Researcher: The target is a thioredoxin family protein from Massilia, possibly just one domain of it: MKTQLDPWDDASLLAGRLLGKNVVLFLFIGATQWCEKCKNLRPQFDRMAAEGDADEVWLWLDLVDHEEFIGNYQPDNLPTLLVYKDEHLVYCQAIEHTECSLSEHIDEIQRMLNTPEGLSLRVSDPGIRTRLLTQDWAID

The starting nanobody, numbered sequentially along its chain, is: QVQLQESGGGLVQAGGSLRLSCVASGRPQVIKALVWFRQAPGKERKFVAAIVGEFTQFAESVKGRFTISRDNAKNTVHLQMNSLKPEDTAVYYCHSHLKPSGMDYWGKGTQVTVSS

Predicted starting complex, target first:
Amino acid sequence: MKTQLDPWDDASLLAGRLLGKNVVLFLFIGATQWCEKCKNLRPQFDRMAAEGDADEVWLWLDLVDHEEFIGNYQPDNLPTLLVYKDEHLVYCQAIEHTECSLSEHIDEIQRMLNTPEGLSLRVSDPGIRTRLLTQDWAID
Amino acid sequence: QVQLQESGGGLVQAGGSLRLSCVASGRPQVIKALVWFRQAPGKERKFVAAIVGEFTQFAESVKGRFTISRDNAKNTVHLQMNSLKPEDTAVYYCHSHLKPSGMDYWGKGTQVTVSS
């Protein structure tokens, strides 16, 4: 199974995975061509995406290359992490310390999201998951 | 066909200012996502500033001194460089990468020289 999905090339596969039940999407927005924190984070993202469970979707969107999926959303800084539990956005924050373990950071987020407060958490959604599910993004 | 053209470089005293322009021809969408790089002699090309939609980001070495803006009417992105230092001396390039075509566009560069 591909560990690194590209919404341009893998649209049907990505949609099939996101429409599953109890799916967690770890969605990163970055720019590895210029952003040093993004360059530091990318190898850790790659490892975690390769090791992720079947109910996890790991996706890296490039701020420029994937503009159509990001839409009008303007992150405050890069890299930024969004977490969807099924169709609901439950986390959206910039990652300020990319020199630290991404694995530990994700574990902390998941523990917070599993508290009673976290289970009902809803964050204002910029619509990225919906756009990932929109058909026919393969335009040349 | 897309072409990027830098202008506004030159010689300036330390503490001075310059305004670089990157004009796009062909596909005007190129200026929606534009990145400035610079390259000093014998050094690697380094990131300076980016503008993507309304998002902007700066290299730490220029933050607070440089600003970036877009003029859609003129298909131009400007890099305003204030409080210039001798270490800002470099050839400055504008760059854009369009998806889904994957086309990679670079300008020819403009020289900025900051004397002490």

How does it sit?

Modeller: Structures and outcomes here all come from computed models of the interface, not from measurement. The binder's Val35, Phe47, Ala50 and Gln57 surround the target's Trp34. In CDR2, Val52 meets the target's Leu63 and Val64, while Phe55 lies against Leu63, Pro75, Asn77 and Leu78 and makes a backbone hydrogen bond to Gln74. Ala33 in CDR1 touches the target's Val64, and Lys99 in CDR3 rests on its Asp65.

Researcher: If we swap in V52I+H97S, does the binder hold the target any differently?

Modeller: Yes, it is predicted to lose hold. Val52 sits against the target's Leu63 and Val64, and CDR3's His97 grazes Val64 and Asp65. The variant has no reliable placement, and either substitution could be responsible.

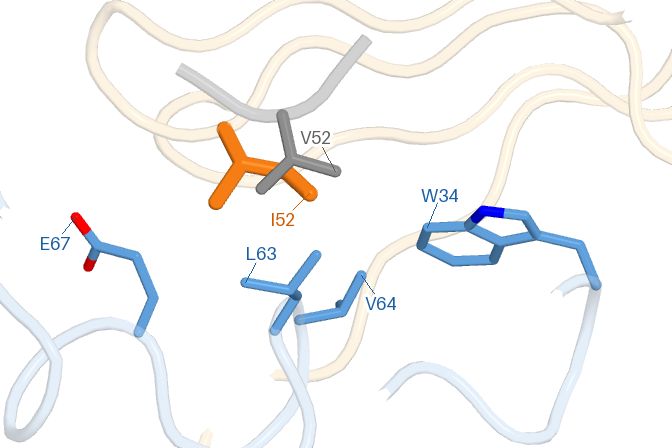
V52I near the target's Trp34, Leu63, Val64 and Glu67, with the old side chain gray, the new one orange and target residues blue. In every panel, a dashed line is a polar contact in that particular model; some don't hold up in repeat predictions, and the text doesn't count them.

Researcher: Would A50L+P100N hurt how it sticks?

Modeller: Yes, it's predicted to hurt badly. CDR3's Pro100 has no stable contact, whereas Ala50 touches the target's Trp34. Leucine might crowd that ring, but the paired change and an uncertain pose leave the cause open.

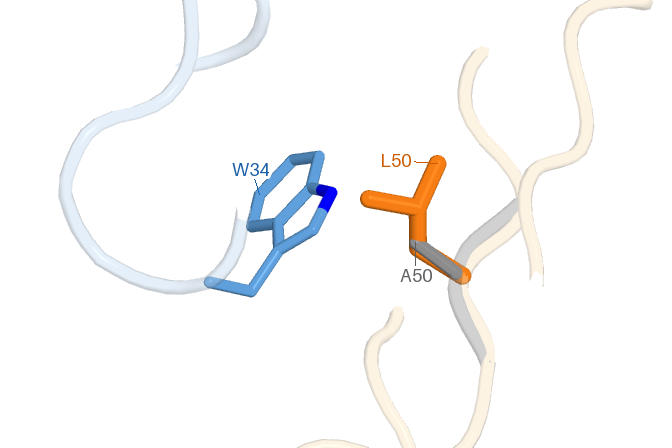
A50L beside the target's Trp34, with the variant laid onto the earlier pose.

Researcher: Where does F55G land relative to the incumbent?

Modeller: Below it in predicted binding. Glycine removes the ring that spans the target's Leu63, Pro75, Asn77 and Leu78, and it makes the loop more flexible. The binder no longer settles clearly, which suggests that the ring helps anchor it.

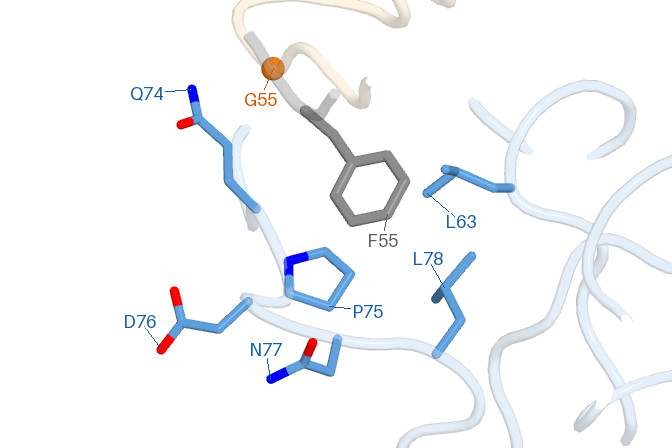
F55G beside the target's Leu63 and the stretch from Gln74 to Leu78.

Researcher: Does V35M change the grip?

Modeller: Not really; the predicted hold is about the same. Methionine meets the target's Trp34 as valine does, so this CDR1 position seems to tolerate a longer nonpolar chain. Phe55 loses its hydrogen bond to the target's Gln74 and its contact with Pro75. We keep the starting design.

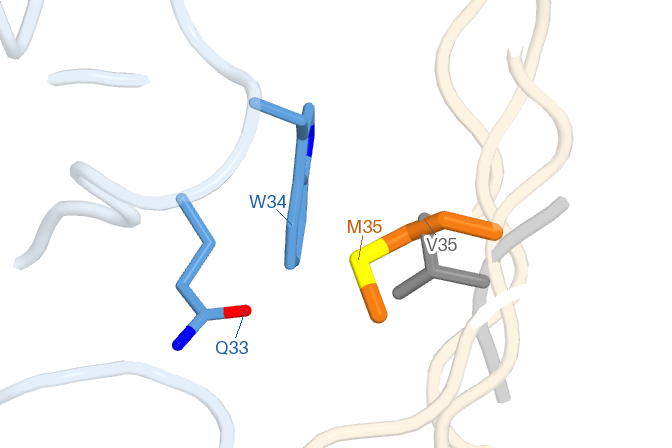
V35M next to the target's Gln33 and Trp34.

Researcher: Would A50S hurt?

Modeller: Yes, a large loss is predicted, with no dependable pose. Serine adds only a hydroxyl, yet it puts a polar group where alanine's methyl meets the target's Trp34. I infer that this spot is sensitive to polarity, to extra volume, or to both.

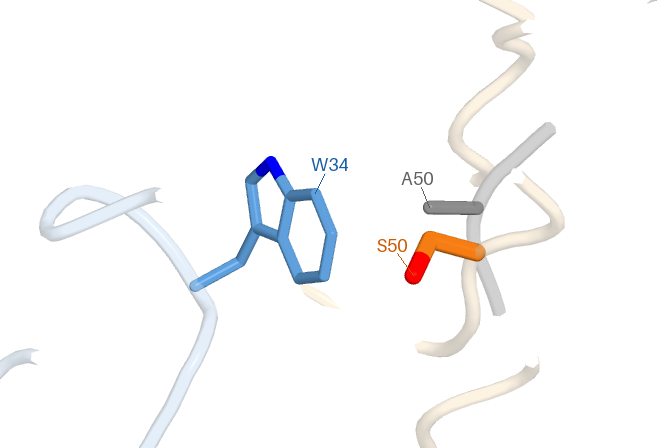
A50S beside the target's Trp34.

Researcher: Where does E54L+F55S land?

Modeller: Below the incumbent, by prediction. The binder's Glu54 only brushes the target's Gln74, while Phe55 covers a largely nonpolar patch that a small, polar serine would struggle to fill. The pose is uncertain, and the leucine's share can't be separated out.

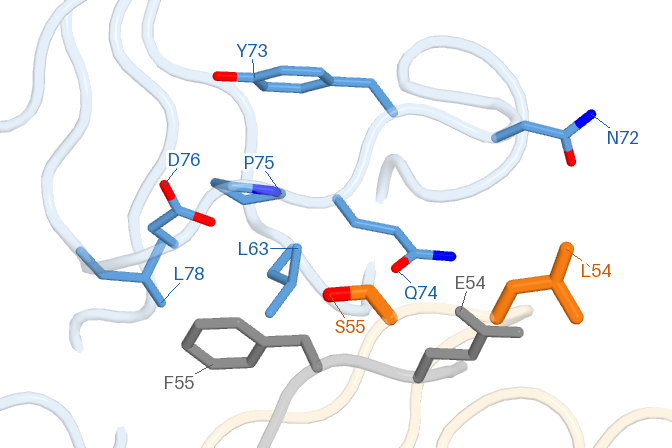
E54L+F55S near the target's Leu63, Gln74, Pro75 and Leu78.

Researcher: With V52P, does the binder hold on any differently?

Modeller: Yes, its predicted hold is far weaker, and it finds no convincing position. Proline restricts the backbone and removes an amide hydrogen, so it may distort CDR2 where valine fits against the target's Leu63 and Val64.

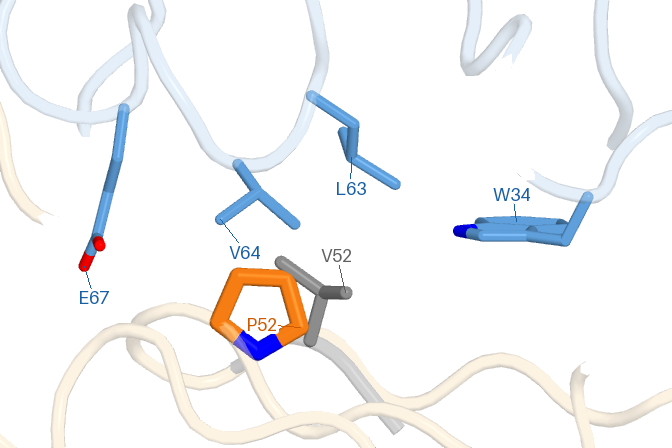
V52P near the target's Trp34, Leu63, Val64 and Glu67.

Researcher: Would F55M hurt the attachment?

Modeller: Yes, it's expected to, and the placement becomes doubtful. Methionine is sizeable and nonpolar, but it is flexible and has no flat face. The target's patch around Leu63, Pro75 and Leu78 apparently needs the ring's shape as well as a greasy surface.

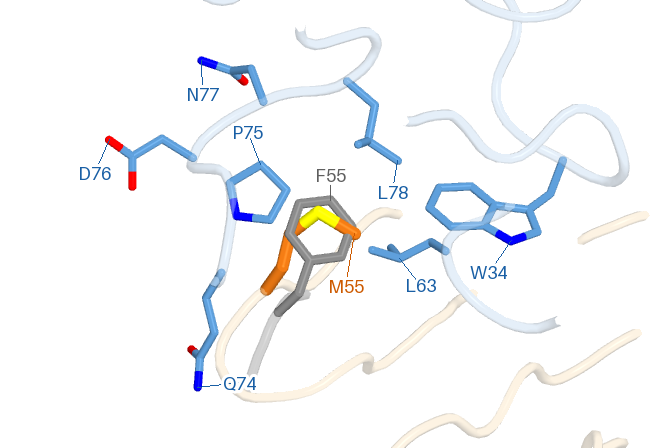
F55M beside the target's Leu63, Pro75, Asn77 and Leu78.

Researcher: Where does P100F land?

Modeller: Far above the incumbent in predicted binding, and it takes over. Proline has no lasting contact, but phenylalanine lies against the target's Trp8 and Asp65 and makes a backbone hydrogen bond to Asp65. The gain plausibly comes from both the aromatic surface and a freer backbone that now has an amide hydrogen.

Elsewhere, the binder's Lys32 and Lys99 gain salt bridges to the target's Glu67, and His97 closes on Val64 as Ala33 leaves it.

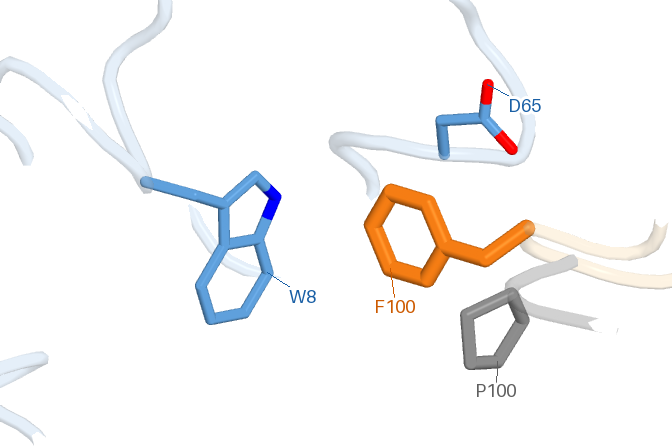
P100F with the target's Trp8 and Asp65, the old binder laid onto the new pose.

Researcher: If we add V35M+V52M to that design, does the hold change?

Modeller: Yes, it weakens in the prediction. Met35 still touches the target's Trp34. Met52 keeps Leu63 and Val64 and reaches Glu67, but gives up the contact valine now has with Trp34. His97 gains a hydrogen bond to the target's Asp65, while Phe55 loses its bond to Gln74. Since V35M alone is neutral in the starting design, Met52 is the likelier cause, though it isn't isolated.

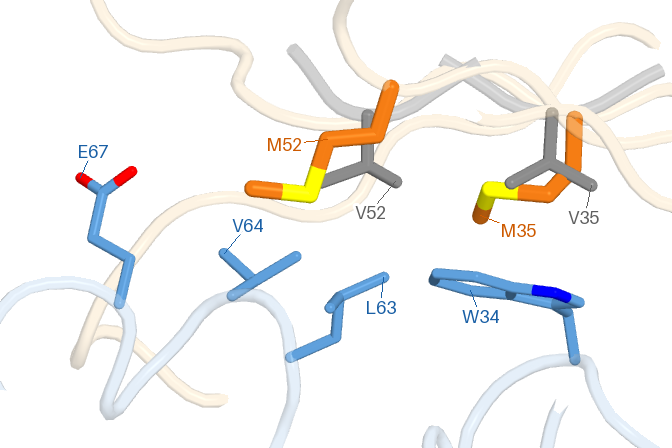
V35M+V52M among the target's Trp34, Leu63, Val64 and Glu67.

Researcher: Would K99N hurt?

Modeller: Yes, it's predicted to. Lys99 lies along the target's Val64 and Asp65 and forms salt bridges with Glu67 and Glu68 on a helix. Asparagine, shorter and neutral, only skims Asp65. Ala33 regains the target's Val64, but Phe55 loses its bond to Gln74. Losing the charge pairs is the probable cost.

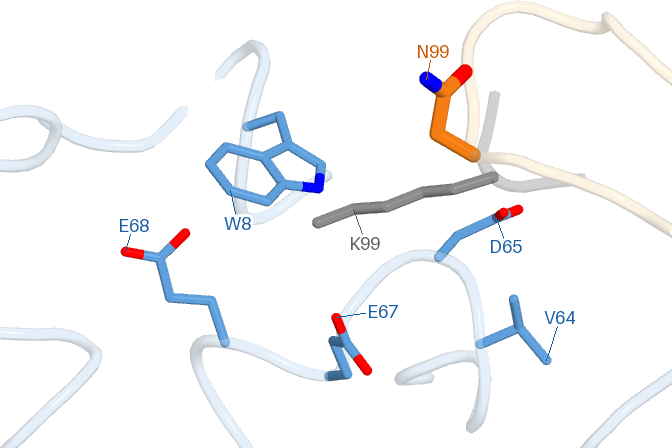
K99N near the target's Val64, Asp65, Glu67 and Glu68.

Researcher: Where does A50V land against the incumbent?

Modeller: Far below it in predicted binding, without a trustworthy pose. Valine is nonpolar, so polarity can't be the whole explanation at this position. Every replacement tried is larger than alanine, which suggests there is very little room beside the target's Trp34.

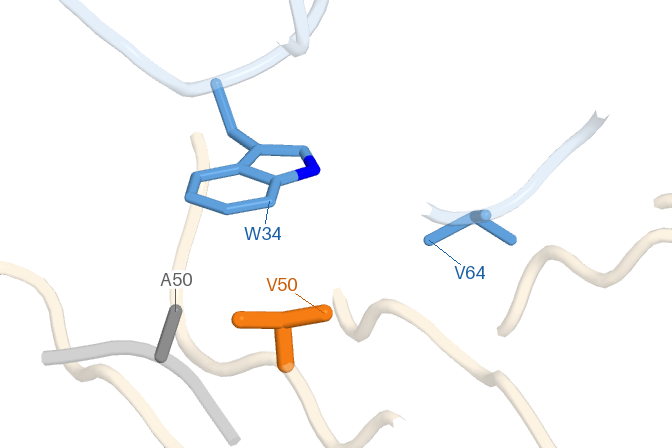
A50V near the target's Trp34 and Val64.

Researcher: Does F55L+F100I alter the grip?

Modeller: Yes, the modelled grip is much weaker and the placement unclear. The binder loses two rings, one against the target's Leu63, Pro75 and Leu78, the other against Trp8 and Asp65. Branched aliphatic chains probably can't reproduce those broad contacts, though I can't divide the loss between them.

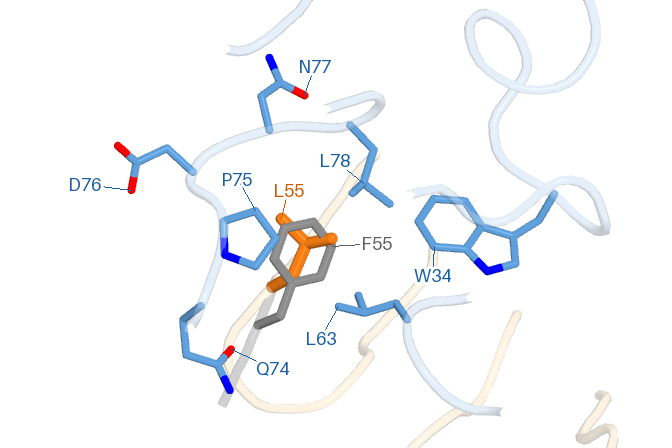
F55L near the target's Leu63, Pro75 and Leu78.

Researcher: Would H97G+D104S hurt how it sticks?

Modeller: Yes, it's predicted to hurt greatly. The binder's His97 rests against the target's Gln33 and Val64, while Asp104 makes only glancing contact with Gln33. No clear pose emerges. Losing the histidine ring could leave a gap, and either substitution could reshape CDR3.

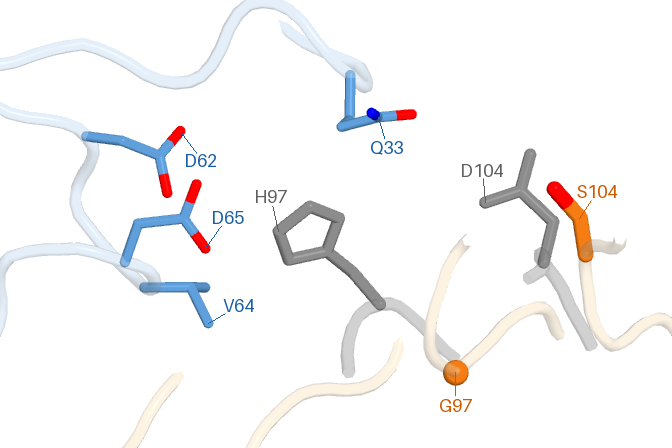
H97G+D104S near the target's Gln33, Val64 and Asp65, with the variant laid onto the earlier pose.

Researcher: Where does G53R+L98T land?

Modeller: Above the incumbent in predicted binding, so both substitutions carry forward. Neither original residue has a persistent contact. Arg53 in CDR2 forms a salt bridge with the target's Glu67, and Thr98 in CDR3 just grazes Val64, which Val52 and His97 no longer press against. The added charge pair is an appealing explanation, but neither substitution is tested alone.

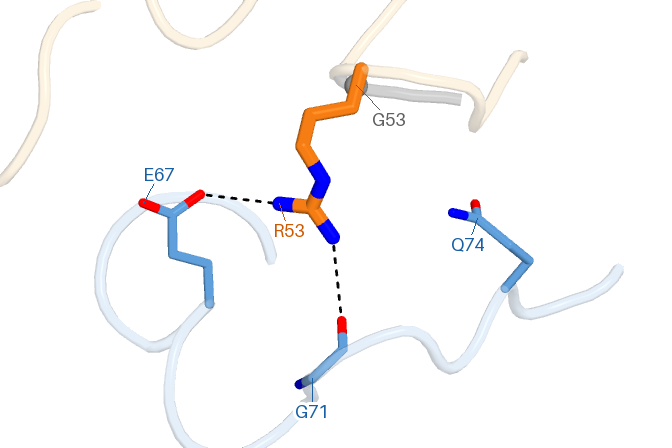
G53R near the target's Glu67, Gly71 and Gln74.

Researcher: With R53T+K99R, does the binder hold on any differently?

Modeller: Yes, it's predicted to lose hold. Thr53 gives up the salt bridge to the target's Glu67 and finds no regular partner. Arg99 keeps the bridges to Glu67 and Glu68 but shifts its packing from Asp65 to Val64. Val52 also regains the target's Val64, and Gln57 loses a hydrogen bond to the backbone of Leu78. This fits a useful role for Arg53, although K99R may contribute to the loss.

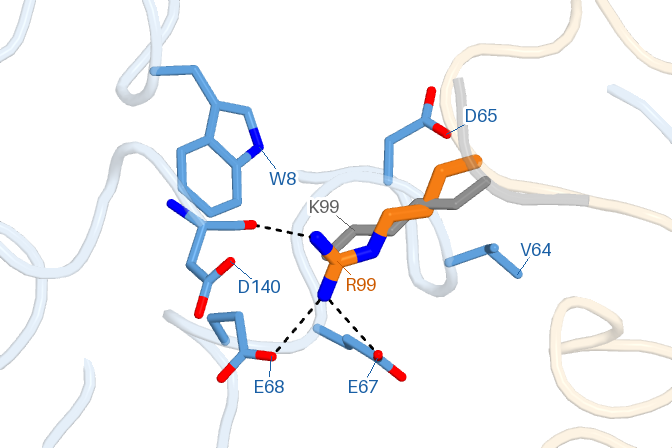
K99R near the target's Val64, Asp65, Glu67 and Glu68.

Researcher: Which design is best overall?

Modeller: The one carrying G53R+L98T+P100F. Its predicted binding is far better than the start's, with moderate confidence in the interface: QVQLQESGGGLVQAGGSLRLSCVASGRPQVIKALVWFRQAPGKERKFVAAIVREFTQFAESVKGRFTISRDNAKNTVHLQMNSLKPEDTAVYYCHSHTKFSGMDYWGKGTQVTVSS

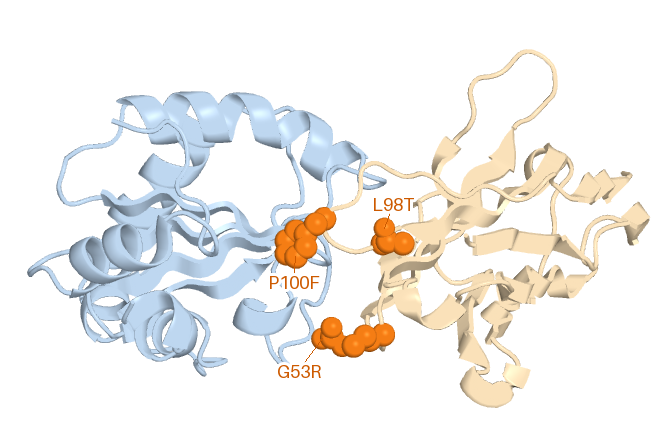
The whole final complex, target pale blue and binder pale orange, with side chains that differ from the start as orange spheres.

Researcher: What does this target want from a binder?

Modeller: The predictions favor a snug, mostly nonpolar cradle for the target's Trp34, formed by the binder's Ala33, Val35, Phe37, Phe47, Ala50, Val52 and His97. Gln57 adds hydrogen bonds to the target's Trp34, Asn77 and the backbone of Leu78.

They favor two aromatic anchors: Phe55 against the target's Leu63, Pro75, Asn77 and Leu78, and Phe100 against Trp8 and Asp65, each with a backbone hydrogen bond. They also favor long, positive side chains facing the acidic helix, with the binder's Lys32, Arg53 and Lys99 pairing with Glu67, and Lys99 with Glu68 too.

They argue against anything larger than alanine at binder position 50, proline at 52, losing the ring at 55, or a short neutral residue at 99. Keeping His97 and avoiding longer chains at 52 also look prudent, though that evidence comes only from paired substitutions.